# Reshaping a nanobody against a SPOR domain-containing protein

The target is a SPOR domain-containing protein from Rhodobacterales, possibly just one domain of it.

Target sequence: MQDVDPDTIPAGTRLVQLGAYDSPDVAKQEWDRLAARFGDYLAGKSRVIQLAESGGRNFYRLRAMGFADINDSRRFCSALVAERAECIPVSAK

Starting nanobody: QVKLEESGGGSVQAGGSLRLSCAASGHISRFKAMGWFRQVPGKEREGVARIRTSDGSTWYADSVRDRFTISQDNAKNTVYLQMNSLKLEDTAIYYCTLNFSPLDFDAENVAVWGQGTQVTVSS

Computed backbone of the complex, before any changes:
């Protein structure tokens, strides 16, 4: 498992969002739970934990990187959503 | 399949009121917030109001605070947007949304969009 600093990711890079959490430690725990549950899908993906702000609150986005194109990220999210997991295809800004 | 069904849009004179409804159906337990966005022609979609389904806590855009009220009926998986003191600038297509998280309000992170309902405010 490789962590990637969100500030180093080129704009337009295809990512998926796996969740949003109050702390980076919770985001890391949720990655481990998802990796145990969806190991085949998450193998080879990099973990991205991004500080964000919305509605006057800071929070942490849990994202994955390593998708070849938008169809790849959409297929990934379709698989997770079919199993009742959170996943949204997104692009790095 | 998860579906959102919006209703209550229409035309009204400035100063009037409208109430929008949005019923969610399907397996929705994983979505922790419902809300409303709007889009004025030629502009990007903007968040209007959001409610956390677990405890009913709300958020409002500054432009609608004190005029709009979001509420929920959890037994019916339905949210409402009561729009009072409507202004010409409230004219837009209003979209109901489902979100996985009550924390992330960015449009890109909306999980499910409704089809939209037109609200037109005239002088």
């Amino acid at each position: 498992m490789q962590d990637v600093d969100p500030d180093t990711i080129p704009a337009g890079t295809r990512l998926v969002q796996l969740g949003a959490y109050d702390s980076p430690d919770v985001a890391k725990q949720e990655w481990d739970r998802l990796a145990a549950r969806f190991g085949d899908y998450l193998a080879g993906k990099s973990r991205v934990i991004q500080l964000a702000e919305s509605g006057g609150r800071n929070f942490y986005r849990l994202r994955a990187m390593g998708f070849a194109d938008i169809n790849d990220s959409r297929r990934f999210c379709s698989a997770l959503v079919a199993e009742r997991a959170e996943c949204i295809p997104v692009s790095a800004k | 399949q998860v579906k959102l069904e919006e209703s209550g849009g229409g035309s009204v004179q400035a100063g009037g009121s409208l109430r929008l409804s949005c019923a969610a159906s399907g397996h929705i337990s994983r979505f922790k917030a419902m809300g409303w966005f709007r889009q004025v022609p030629g502009k990007e979609r903007e968040g209007v109001a959001r409610i956390r389904t677990s405890d009913g806590s709300t958020w409002y855009a500054d432009s609608v605070r004190d005029r709009f009220t979001i509420s929920q009926d959890n037994a019916k998986n339905t949210v409402y947007l009561q729009m009072n003191s409507l202004k010409l600038e409230d004219t837009a297509i209003y979209y109901c949304t489902l979100n996985f998280s009550p924390l992330d309000f960015d449009a890109e992170n909306v999980a499910v969009w409704g089809q939209g309902t037109q609200v037109t405010v005239s002088s």

The site spans target strands (Q17, A20, Y21, S54, R57, F59, R61, I88 to S91), nearby loops (D22, R84 to C87, K93) and helical V81. Numbering is sequential along each chain, without an antibody scheme.

All structures and binding effects here are computed, not measured. Each variant is made from and compared with the reference, the best design so far. Mutated residues are always the nanobody's.

## Variant 1

What does F100->Y in CDR3 do?

Result: The modelled interaction gets stronger, and this becomes the reference. Both rings rest against target E86 and I88, while binder F105 loses its packing with target S54. These contacts leave the hydroxyl's benefit unexplained.

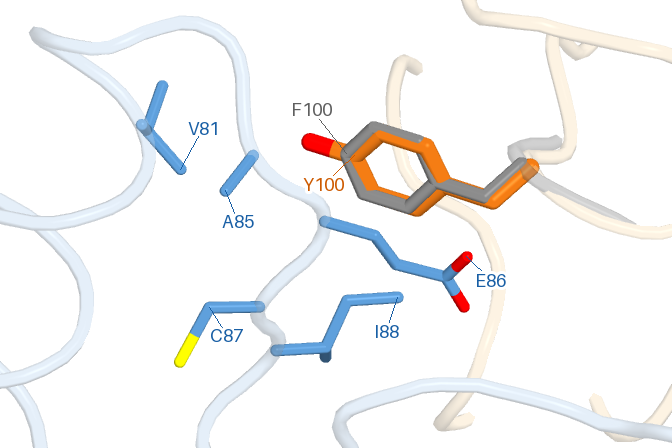
F100->Y near target E86 and I88, with the old side chain gray, the new orange and target residues blue. Each close-up shows one of several predicted models, with close polar atoms joined by dashes; only those that persist from model to model count as bonds in the text.

## Variant 2

How do Y100->F and L103->P in CDR3 fare?

Result: The variant is predicted to bind far more weakly, with no reliable placement. L103 had nestled against target A20, Y21, R57 and F59. F100 merely restores the starting residue, implicating proline, which is shorter and constrains the backbone.

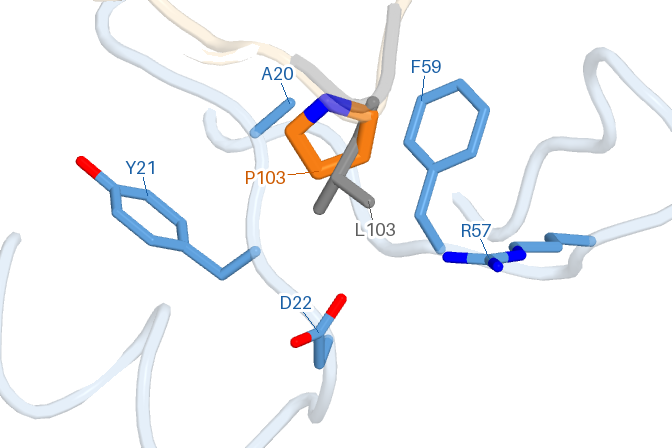
L103->P near target A20, Y21 and F59.

## Variant 3

What follows from D104->N in CDR3?

Result: Predicted binding is far worse, and the model cannot settle on a complex. D104 had hydrogen-bonded to target Q17, touched F59 and formed a salt bridge with R61. Asparagine is similar in size but neutral, so the charge probably matters.

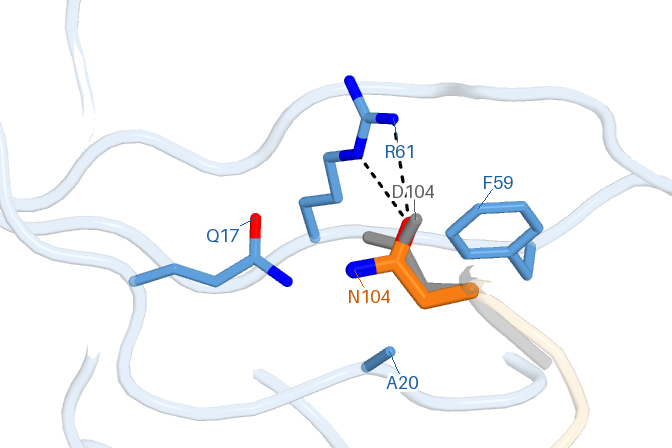
D104->N near target Q17, F59 and R61.

## Variant 4

What is the effect of L103->W?

Result: The modelled interaction gets much weaker. Tryptophan keeps leucine's partners, reaches target D22 and hydrogen-bonds through its backbone to S54. The added contacts do not explain the loss; the large ring may fit awkwardly.

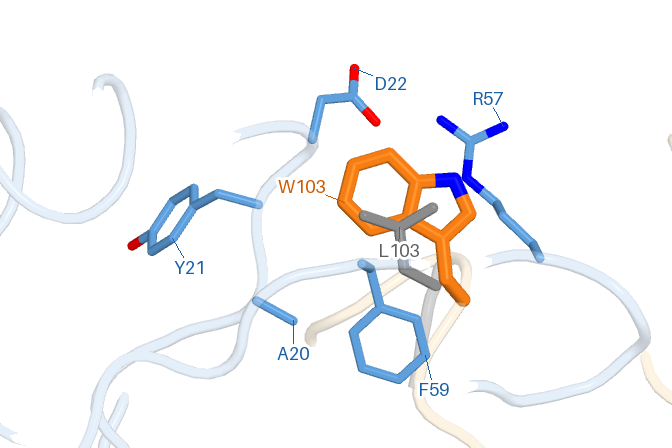
L103->W near target Y21, D22 and F59.

## Variant 5

How does E108->D in CDR3 compare?

Result: Predicted binding is about the same, and the reference stays. Glutamate lay against target V90 and hydrogen-bonded to the S91 backbone. The shorter aspartate trades these for a salt bridge with K93, apparently an even exchange.

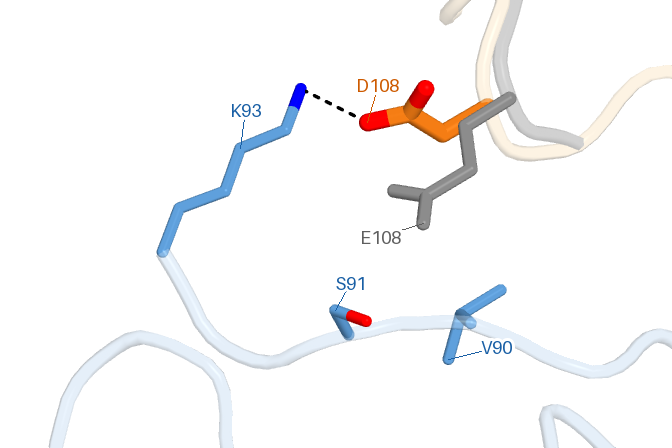
E108->D near target V90, S91 and K93.

## Variant 6

What do R30->I in CDR1 and N109->L in CDR3 do?

Result: The variant is predicted to bind more tightly and becomes the reference. R30 sat near the likewise positive target R84, whereas isoleucine packs against R84 and A85. N109 only grazed the target, whereas leucine settles against Q17, I88 and V90. Less repulsion, better nonpolar packing or both could be responsible.

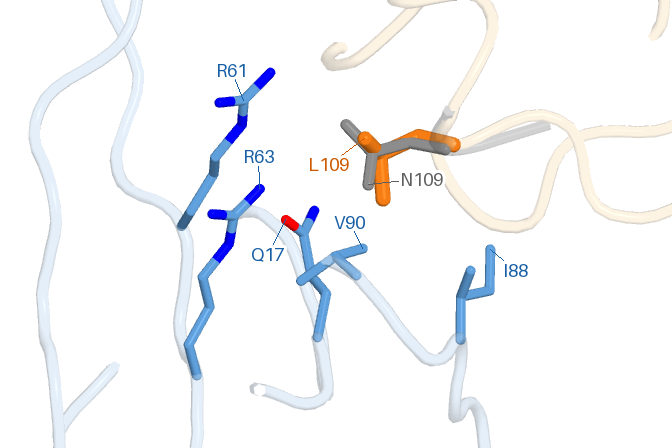
N109->L near target Q17, I88 and V90.

## Variant 7

What happens with Y100->Q and L103->A?

Result: The pair is far inferior by the score and yields no dependable complex. Glutamine removes the ring from target E86 and I88, while alanine offers little to Y21 and F59. Either loss could be decisive.

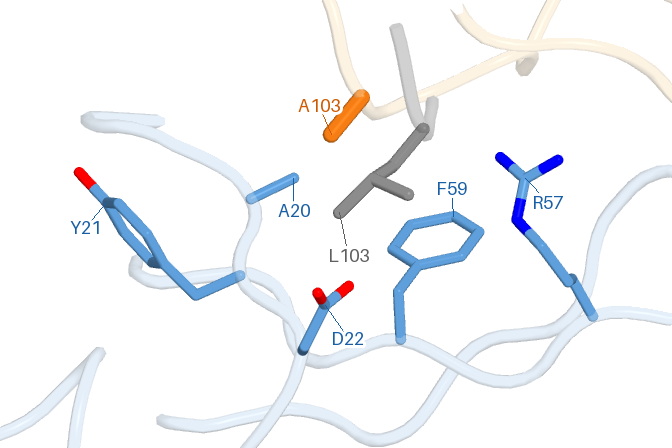
L103->A near target A20, Y21 and F59.

## Variant 8

How do Y100->L and D104->I fare?

Result: Predicted binding is much weaker, with the nanobody's position uncertain. Isoleucine can neither pair with target R61 nor hydrogen-bond to Q17. That echoes variant 3, though losing the ring at 100 may contribute.

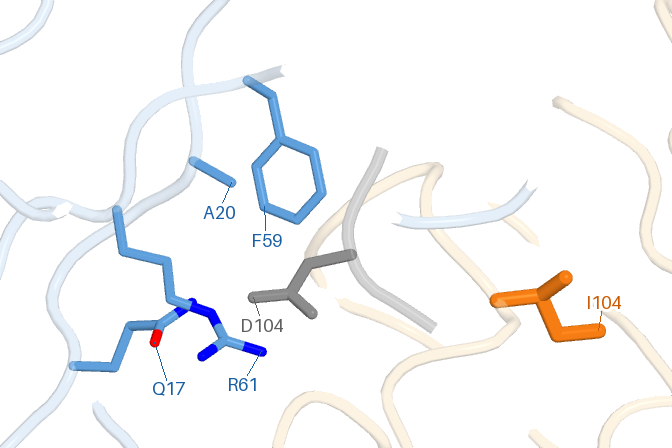
D104->I, overlaid on the reference pose, near target Q17 and R61.

## Variant 9

What follows from Y100->W and F105->I in CDR3?

Result: The modelled interaction gets weaker. W100 additionally reaches target V81 and A85. I105 packs against S54 and G55 and makes a backbone hydrogen bond to S54, which F105 only brushed. Elsewhere, binder W59 and P102 gain contacts, but I30 leaves target A85 and E108 leaves V90, suggesting a less favorable seating.

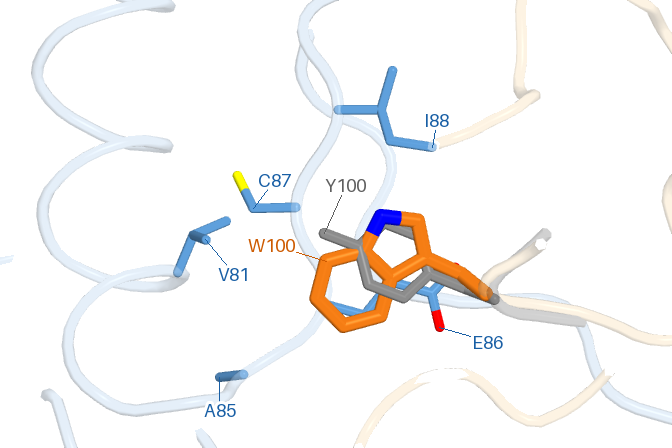
Y100->W near target V81, A85, E86 and I88.

## Variant 10

What do R50->Q in CDR2 and D104->M do?

Result: The variant is predicted to bind far worse and has no credible placement. R50 hardly met target S54, so the loss of D104's salt bridge with R61 is the likelier cause, although the mutations are not separated.

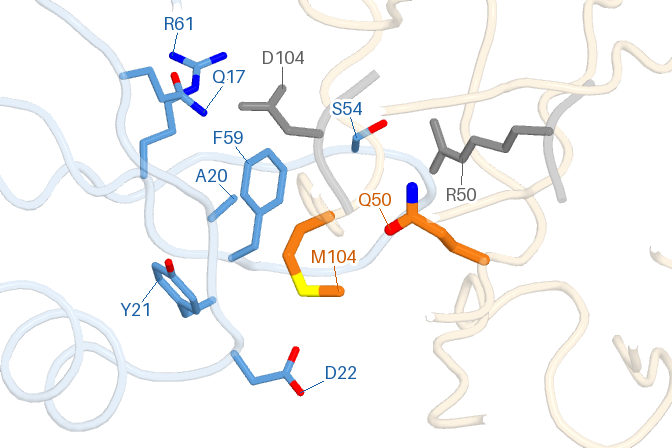
D104->M and R50->Q near target Q17, S54 and R61.

## Variant 11

How do I30->N and S101->N in CDR3 compare?

Result: The modelled interaction is essentially unchanged, so neither is kept. N30 retains target R84 but loses A85. S101 skimmed A20, whereas N101 hydrogen-bonds to E86. The effects may cancel, or both may be small.

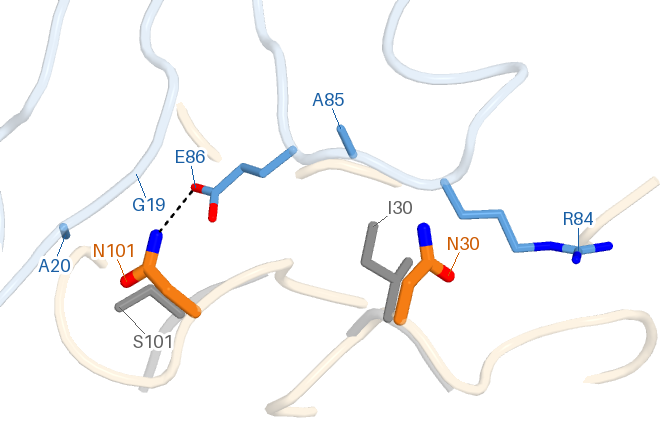
I30->N and S101->N near target R84, A85 and E86.

## Variant 12

What is the effect of N99->R and P102->D in CDR3?

Result: The pair is superior by the score and becomes the reference. Neither position touches the target consistently, before or after. Binder I30, W59 and L109 even lose packing with target R84, G55 and V90, respectively. Contacts cannot explain the gain; altered loop shape or charge might.

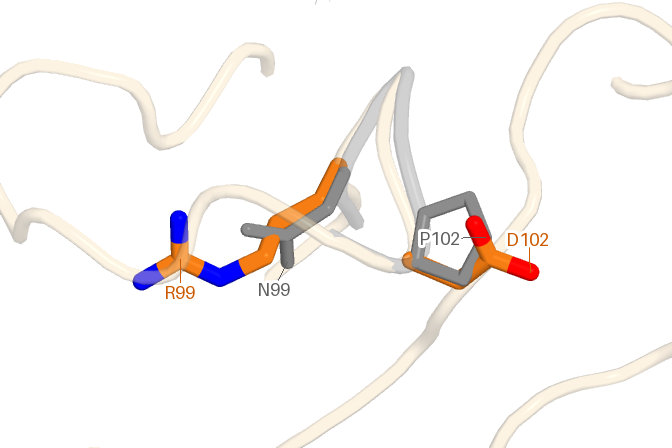
N99->R and P102->D, with no target residue close enough to draw.

## Variant 13

What does Y100->W do alone?

Result: Predicted binding is far weaker. Tryptophan spreads beyond target E86 and I88 to V81, R84 and A85, while binder I30 shifts from A85 to R84. As in variant 9, the larger ring may crowd its CDR1 neighbor.

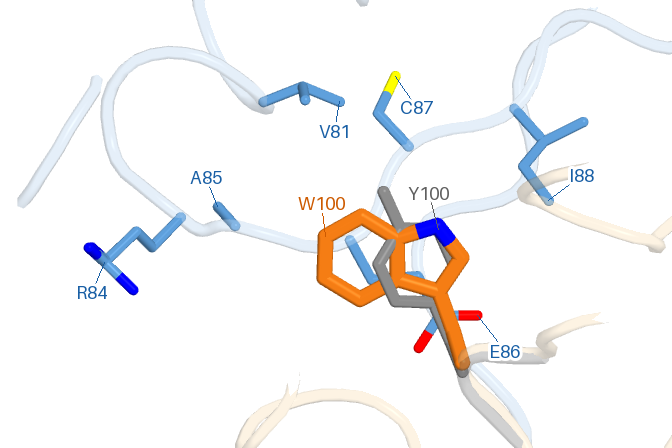
Y100->W near target V81, R84, A85 and I88.

## Variant 14

What happens with Y100->F and L109->Y?

Result: The modelled interaction weakens greatly. F100 keeps tyrosine's partners, and Y109 keeps target Q17 and I88 while adding packing and a hydrogen bond with E86. Binder I30 again moves from A85 to R84. Undoing variant 1 may account for some loss, and bulk at 109 for more.

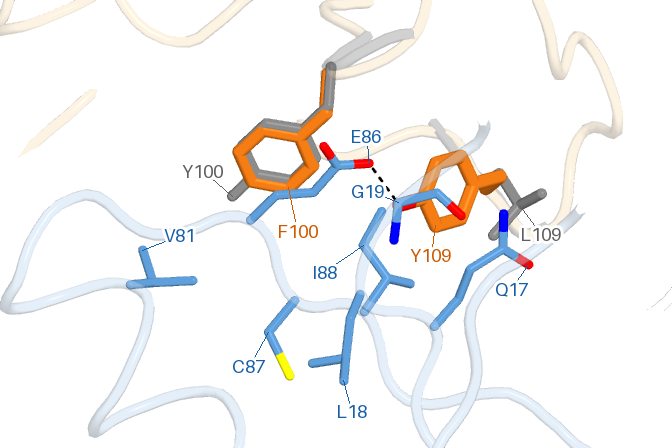
L109->Y and Y100->F near target Q17, E86 and I88.

## Variant 15

How do L103->K and E108->F fare?

Result: The variant is far inferior by the score, and no convincing complex emerges. Lysine brings positive charge toward target R57 and a largely nonpolar patch. Phenylalanine cannot reproduce E108's hydrogen bond to S91 or the salt bridge it now makes with K93. Either could do the damage.

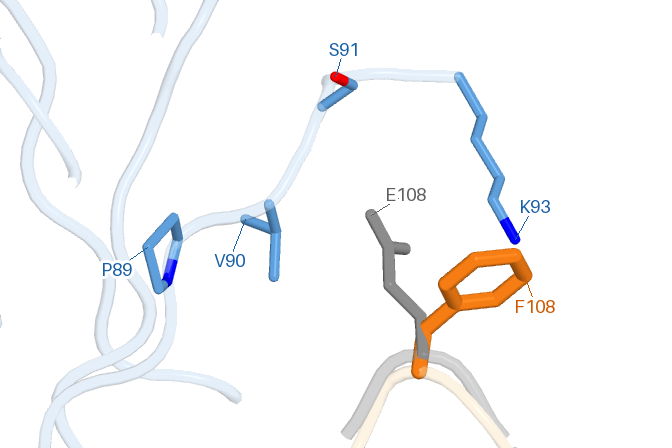
E108->F, overlaid on the reference pose, near target V90, S91 and K93.

## Variant 16

What follows from E108->D and L109->E?

Result: The variant is predicted to bind more weakly. D108 keeps only target K93, E109 exchanges packing against Q17 and I88 for a salt bridge with R63, and binder L103 loses target A20. Since E108->D made little difference in an earlier reference, replacing leucine is the likelier cost.

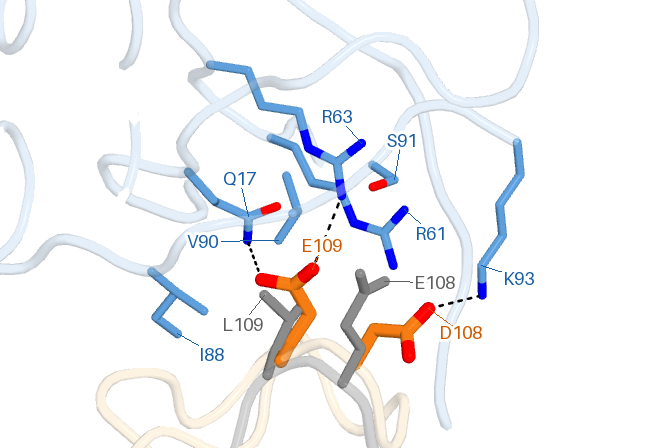
L109->E and E108->D near target R63, I88 and K93.

## What the predictions favor

Variant 12 is the overall best, carrying R30->I, N99->R, F100->Y, P102->D and N109->L. It is predicted to bind far better than the start, with a confidently modelled interface.

Final nanobody: QVKLEESGGGSVQAGGSLRLSCAASGHISIFKAMGWFRQVPGKEREGVARIRTSDGSTWYADSVRDRFTISQDNAKNTVYLQMNSLKLEDTAIYYCTLRYSDLDFDAELVAVWGQGTQVTVSS

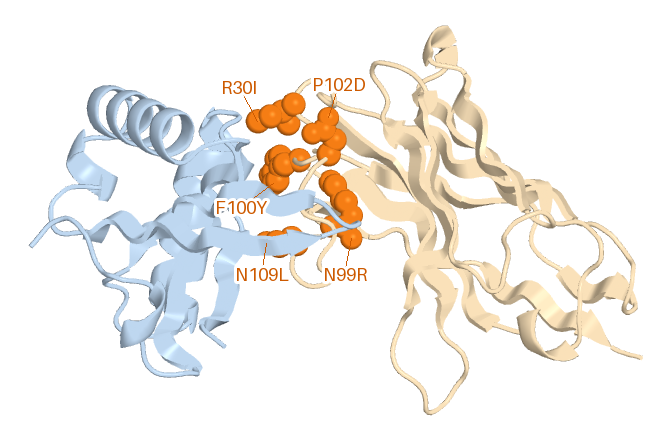
The final complex, target pale blue and binder pale orange, with side chains that differ from the start as orange spheres.

The predictions favor a CDR3 that combines acids with moderately sized packing residues. Binder D104 pairs with target R61, D106 (never varied) with R61 and K93, and E108 with K93; aspartate also serves at 108. Leucine suits 103, against target A20, Y21, R57 and F59, and 109, against Q17 and I88. Tyrosine is preferred at 100, over target E86 and I88. An uncharged residue at 30 appears to suit the neighborhood of target R84, and R99 with D102 helps without steady contact.

The predictions argue against removing the charge at 104, replacing either leucine with the residues tried, or placing tryptophan at 100. Extra contacts from a bulkier side chain are no assurance of better modelled binding.